# Mutating a nanobody against a MarR-type protein

The target is a MarR-type helix-turn-helix domain-containing protein from Erysipelotrichia, possibly just one domain of it. The site is a largely helical surface formed by stretches near both ends of the chain.

Target sequence: MNIKEWNAKFIMYRRTIKHLKDAVNRDLSTQGISLQHATYLLLLADNGQLKIKELNALSDNDAALTTRALKLLKERNLIDRTCDSVRKCRIFLTDKGKDVVKYIGEIFSRLRDELAKSVVAEGQEALLSAILS

Starting nanobody: QVQLQESGGGLVQAGGSLRLSCAASGTGFFIYLMGWYRQAPGKERELVAGISFSGRTNYADSVKGRFTISRDNAKNTVYLQMNSLKPEDTAVYYCAVEAIDLSDPGESNTYWGQGTQVTVSS

All structures and outcomes here are computed, with each mutation's effect inferred from a predicted complex rather than measured. Each candidate is built on and compared with the reference, the best design so far. Mutations are always in the nanobody, and numbering runs sequentially along each chain, without an antibody scheme.

## 1. G28K

Q: G28 in CDR1 hydrogen-bonds through its backbone to target S118. Is G28K predicted to be favourable or unfavourable for binding?

A: Strongly unfavourable. No reliable pose emerges. The loop may need glycine's small size or backbone freedom here.

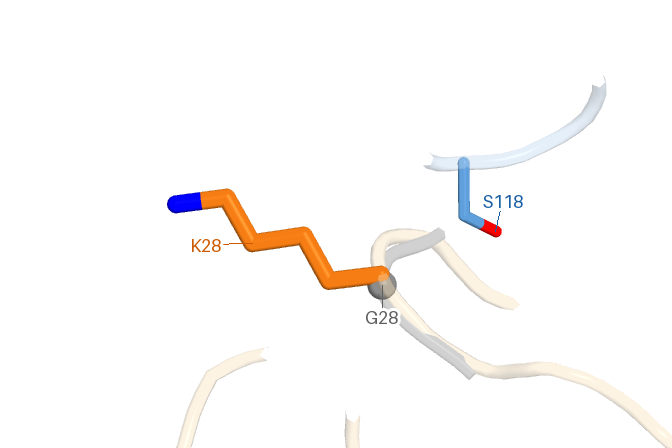
G28K overlaid on the reference pose near target S118, with the old residue gray, the new one orange and the target blue. Only one of the repeated predictions is pictured each time, with dashes for its possible hydrogen bonds; the description keeps to bonds found in a majority of the models.

## 2. S108D

Q: S108 in CDR3 rests against target H19. Going by the prediction, would I regret ordering S108D?

A: Probably; predicted binding gets much worse. The docking becomes uncertain, perhaps because a carboxylate is costly to bury where a small neutral group fits.

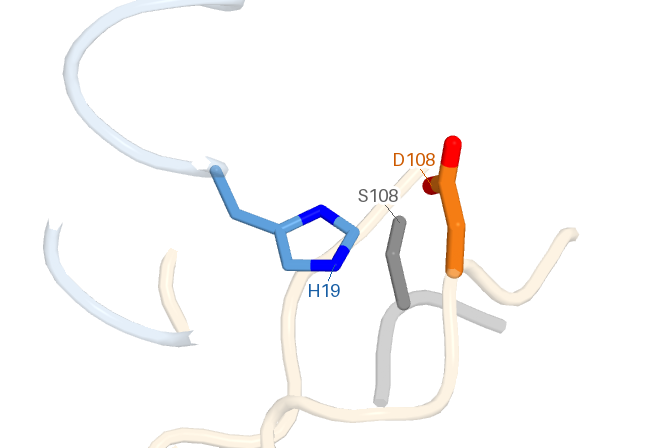
S108D beside target H19.

## 3. F29N

Q: The backbone of F29 in CDR1 hydrogen-bonds to target S118. What does F29N do to predicted affinity?

A: Lowers it sharply, leaving no dependable pose. Asparagine could make the same backbone bond, so the ring may matter for shaping the loop.

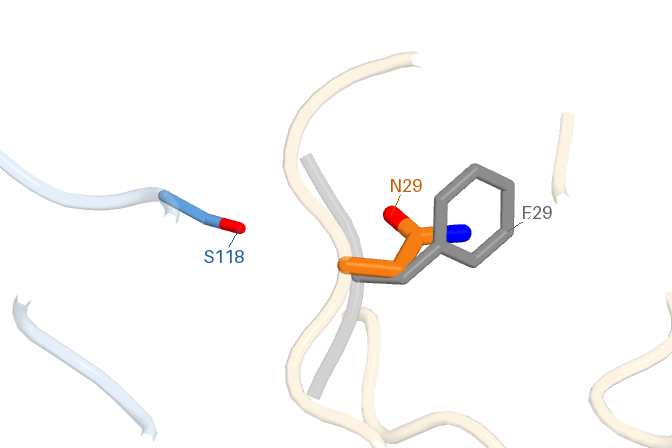
F29N overlaid on the reference pose near target S118.

## 4. R56L

Q: R56 in CDR2 lies against target T30. Does R56L look favourable in the model?

A: No, markedly unfavourable. The binder has no clear placement. With acidic target D27 nearby, losing a long, positive side chain is a plausible cause.

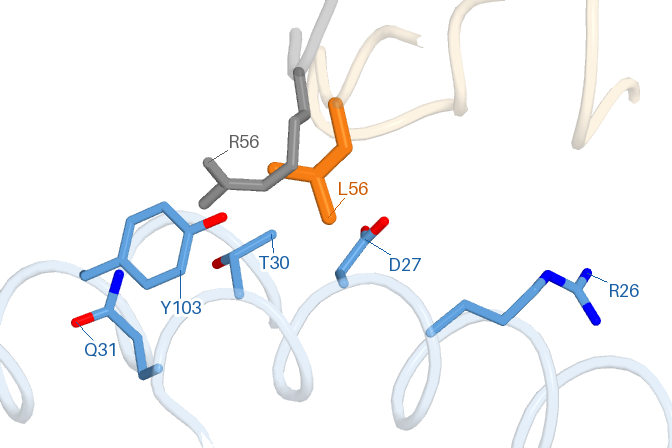
R56L with target R26, D27 and T30.

## 5. G106Q

Q: G106 in CDR3 makes a backbone hydrogen bond to target H19. Would G106Q be an order to regret?

A: Probably; predicted binding gets worse. The pose is uncertain, and a side chain here may crowd the helix or restrict the loop.

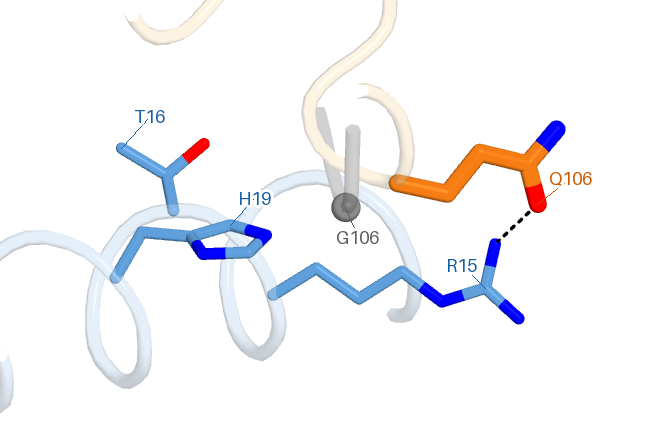
G106Q with target R15, T16 and H19.

## 6. I100N

Q: I100 in CDR3 packs against target H19 and L20. How does I100N affect computed affinity?

A: Lowers it. No convincing complex forms, probably because a polar amide is a poor partner for the target's leucine.

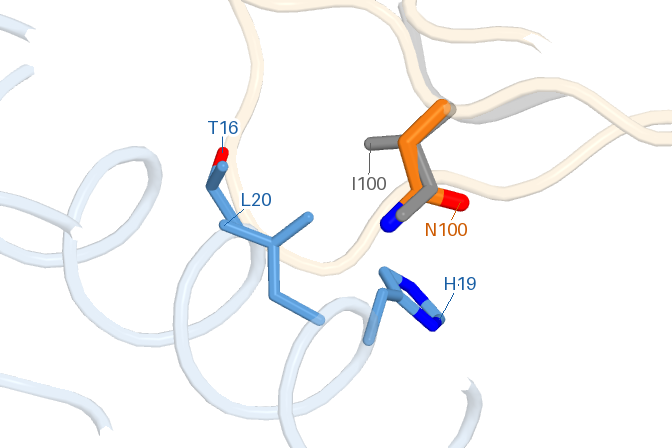
I100N overlaid on the reference pose by target T16, H19 and L20.

## 7. T27Q, G28T and F29Y

Q: In CDR1, T27 grazes target S118, while G28 and F29 bond to it through their backbones. Are T27Q, G28T and F29Y together predicted to be favourable?

A: They are strongly unfavourable, with no settled pose. Blame cannot be divided, though positions 28 and 29 have each proved sensitive alone.

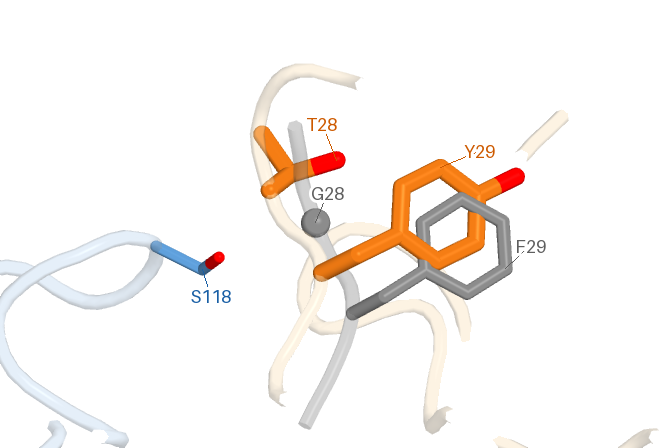
G28T and F29Y overlaid on the reference pose near target S118.

## 8. P105V

Q: P105 in CDR3 sits against target M12. Would I regret ordering P105V?

A: No, it improves predicted binding and becomes the reference. V105 only brushes target M12 and R15, so the contacts don't explain the gain. Removing proline's ring may let the loop settle better.

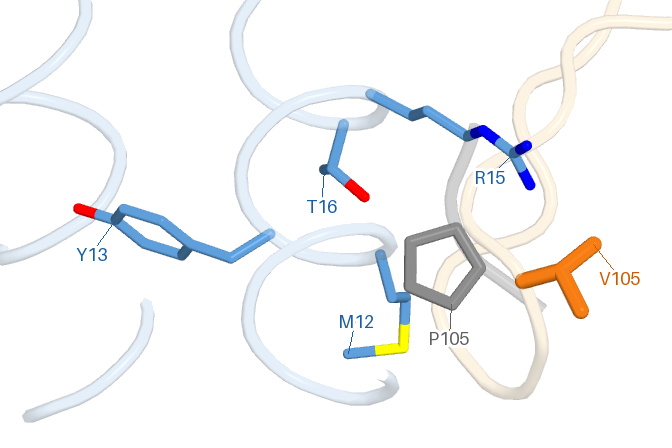
P105V with target M12, Y13, R15 and T16.

## 9. Y32I

Q: Y32 in CDR1 leans on target A23. What does Y32I do to modelled affinity?

A: Lowers it greatly, and the docking turns unreliable. A flat ring probably covers the small alanine in a way that shorter, branched isoleucine cannot.

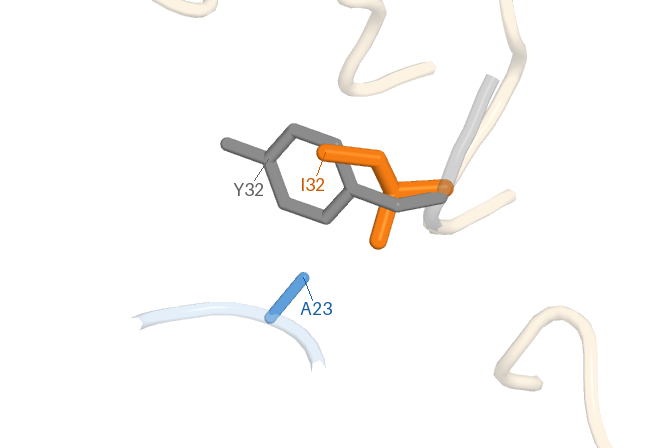
Y32I overlaid on the reference pose by target A23.

## 10. G28K with V105 in place

Q: G28 still makes its backbone bond to target S118. Is G28K predicted to be favourable or unfavourable on this reference?

A: Strongly unfavourable again, with no trustworthy pose. The CDR3 change does not appear to relieve the constraint on CDR1.

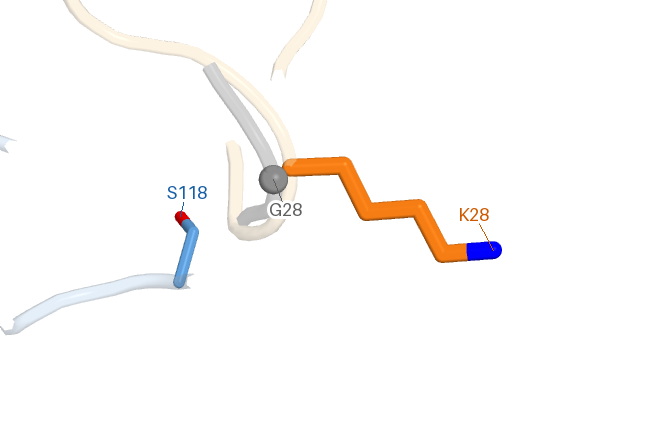
G28K overlaid on the reference pose near target S118.

## 11. G28K, I31L and D104E

Q: G28 bonds to target S118, I31 in CDR1 has no lasting target contact, and D104 in CDR3 grazes target M12. Would I regret ordering G28K, I31L and D104E together?

A: Probably; predicted binding is far worse and the pose unresolved. G28K is the likely cause, since it does similar damage alone.

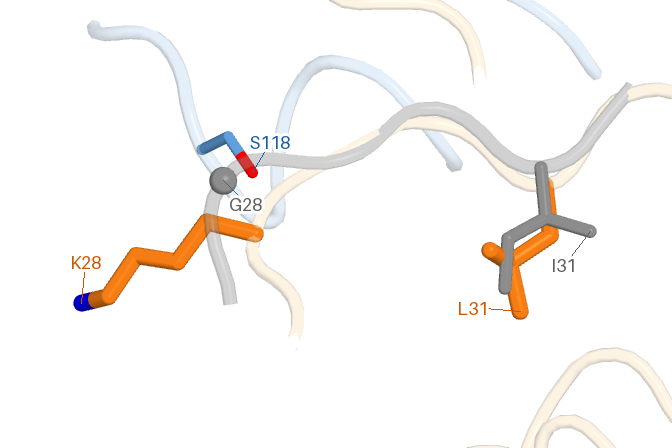
G28K and I31L overlaid on the reference pose, with target S118.

## 12. I31L, D104E and N109Y

Q: Neither I31 nor CDR3's N109 holds a steady target contact, and D104 skims target M12. What do I31L, D104E and N109Y do to predicted affinity?

A: They raise it, and all three enter the reference. L31 and Y109 make no steady contact and E104 still skims M12, but V105 gains a backbone hydrogen bond to target R15. The benefit may come through loop shape, and no single mutation can be credited.

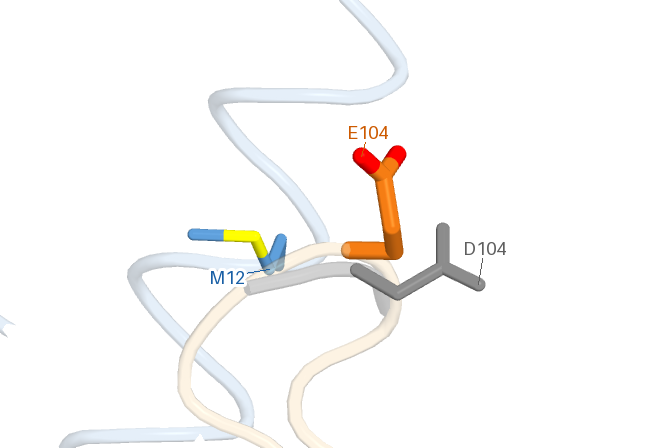
D104E beside target M12.

## 13. G28R, F29I and F30Q

Q: In CDR1, G28 bonds to target S118, F29 now only grazes it, and F30 packs against target L20, L111 and E114. Are G28R, F29I and F30Q favourable in the model?

A: No, strongly unfavourable. R28 loses the bond, I29 rests on S118, and Q30 trades its packing for a backbone hydrogen bond to E114.

Elsewhere, binder L31 gains contact with target H19 and A23, and S54 adds a backbone bond to target D27. However, F53 leaves A23, and R56 loses the packing and salt bridge it makes with D27 in the reference. Losing F30's hydrophobic contact plausibly hurts, but is not tested alone.

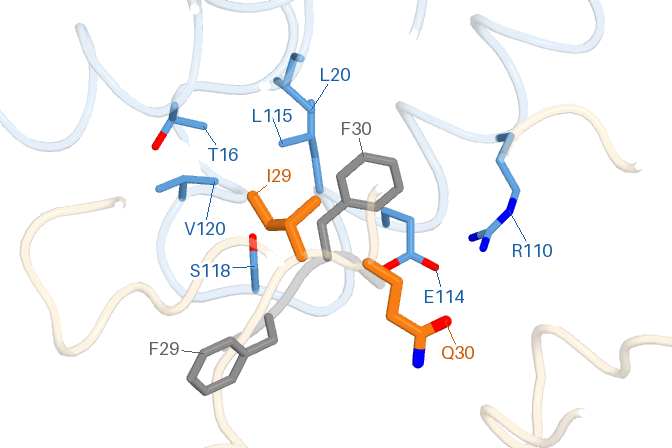
F30Q and F29I with target L20, E114, L115 and S118.

## 14. F53D

Q: F53 in CDR2 nestles among target A23, I107, R110 and L111. Is F53D something I'd regret ordering?

A: Probably; computed binding gets much worse, with no credible pose. Despite R110, this patch is mostly nonpolar and seems ill suited to a short, charged side chain.

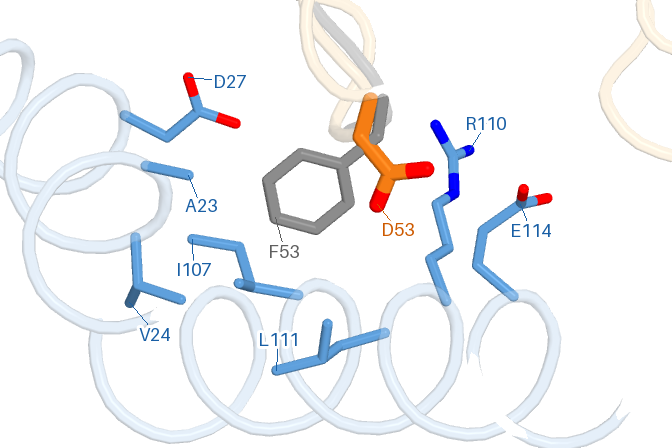
F53D overlaid on the reference pose among target A23, I107, R110 and L111.

## 15. V105S

Q: V105 in CDR3 hydrogen-bonds through its backbone to target R15. What does V105S do to expected affinity?

A: Raises it, making this the reference. S105 keeps the same bond, so no new contact accounts for the gain. Serine outdoing valine, which outdoes proline, suggests that backbone freedom matters more here than hydrophobic packing.

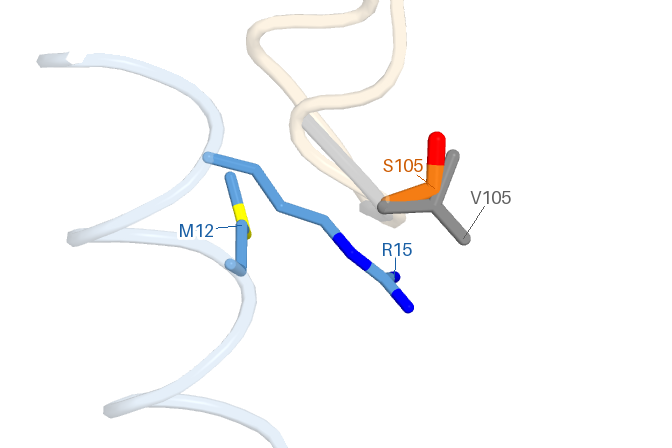
V105S with target M12 and R15.

## 16. S54L, R56E and G106V

Q: In CDR2, S54 hydrogen-bonds to target D27 and touches I107, while R56 salt-bridges D27 and lies along T30. G106 now lightly touches target M12, R15, T16 and H19. Are S54L, R56E and G106V predicted to be favourable?

A: They are strongly unfavourable, and no firm pose remains. Leucine lacks serine's hydroxyl, glutamate should repel D27, and valine may crowd CDR3. Their separate shares are unknown.

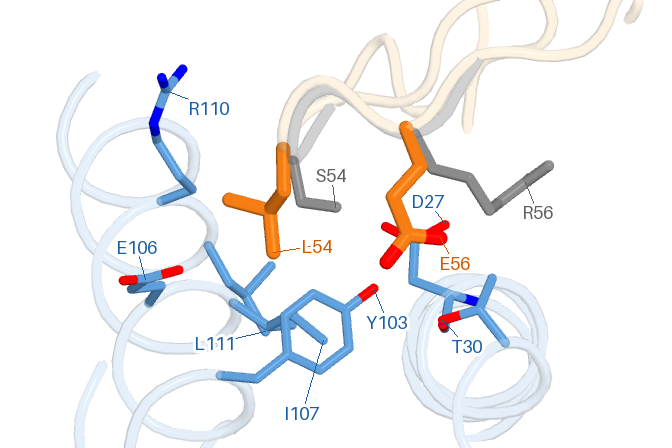
S54L and R56E overlaid on the reference pose by target D27, T30 and I107.

## 17. E104G

Q: E104 in CDR3 makes only glancing contact with target M12. Would I regret ordering E104G?

A: Not really; predicted binding is about the same, and the reference keeps E104. Glycine brushes M12 too, suggesting that the side chain contributes little.

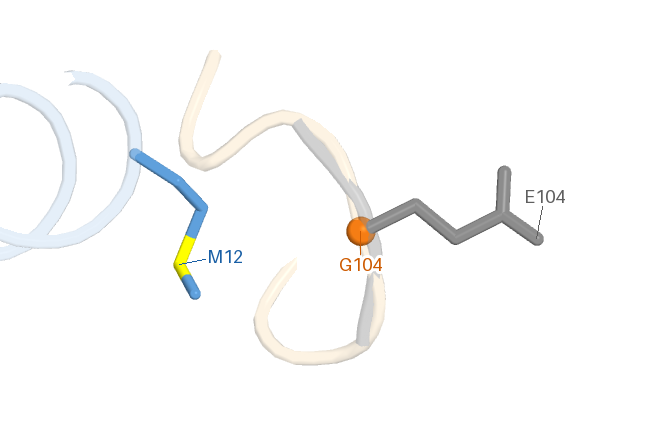
E104G beside target M12.

## 18. F53Y

Q: F53 in CDR2 packs against target A23, I107, R110 and L111. What does F53Y do to predicted affinity?

A: Lowers it, though less than F53D does. Y53 keeps the other contacts but loses I107, and binder L102 comes away from target S118. The added hydroxyl may shift the ring in this largely nonpolar patch.

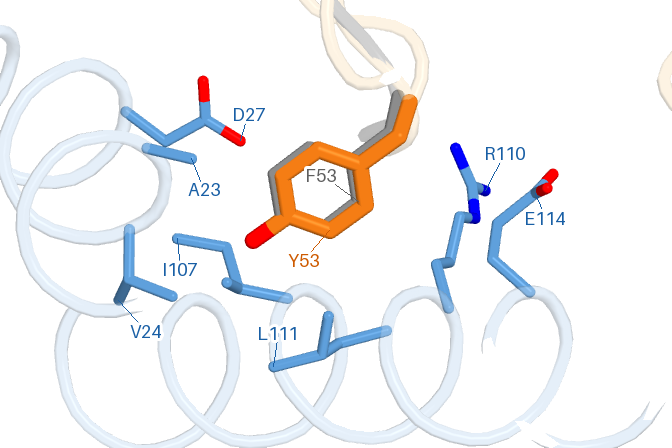
F53Y among target A23, I107, R110 and L111.

## What this target wants

The best design is candidate 15, carrying I31L, D104E, P105S and N109Y. Its interface is confidently modelled, and its predicted binding is far better than the start's.

Final nanobody: QVQLQESGGGLVQAGGSLRLSCAASGTGFFLYLMGWYRQAPGKERELVAGISFSGRTNYADSVKGRFTISRDNAKNTVYLQMNSLKPEDTAVYYCAVEAIDLSESGESYTYWGQGTQVTVSS

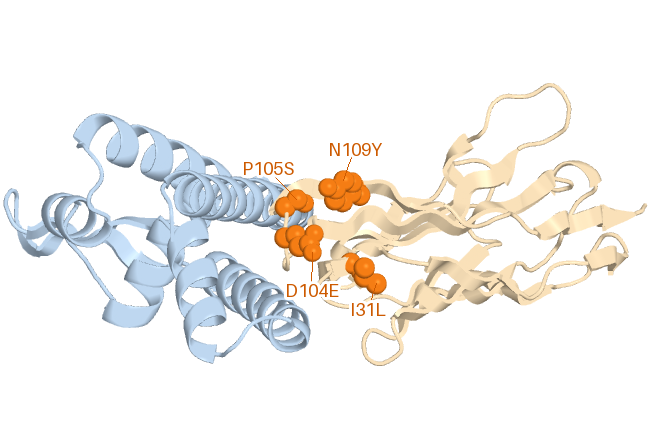
The final complex, with the target pale blue, the binder pale orange and side chains that differ from the start as orange spheres.

The predictions favour a hydrophobic centre: binder F30 against target L20 and L111, F53 against A23, I107 and L111, Y32 over A23, and I100 against H19 and L20. Phenylalanine suits position 53 better than tyrosine or aspartate.

Around that centre, they favour keeping small hydroxyl side chains and a positive charge facing target D27, supplied by binder S52, S54 and R56. In CDR3, small, neutral S108 meets target H19, and serine is the best residue tried at 105, where the backbone bonds to target R15.

The final model also has binder E107 salt-bridging R15, L102 packing on target L115 and S118, and framework N73 and N76 bonding to target K117. These positions, like S52, are untested by mutation.

The predictions argue against replacing G28, F29 or G106, putting polar groups in the hydrophobic centre, removing R56's positive charge, or placing aspartate at 108. They leave more room at binder positions 104 and 105, where loop shape appears to matter more than side-chain contact.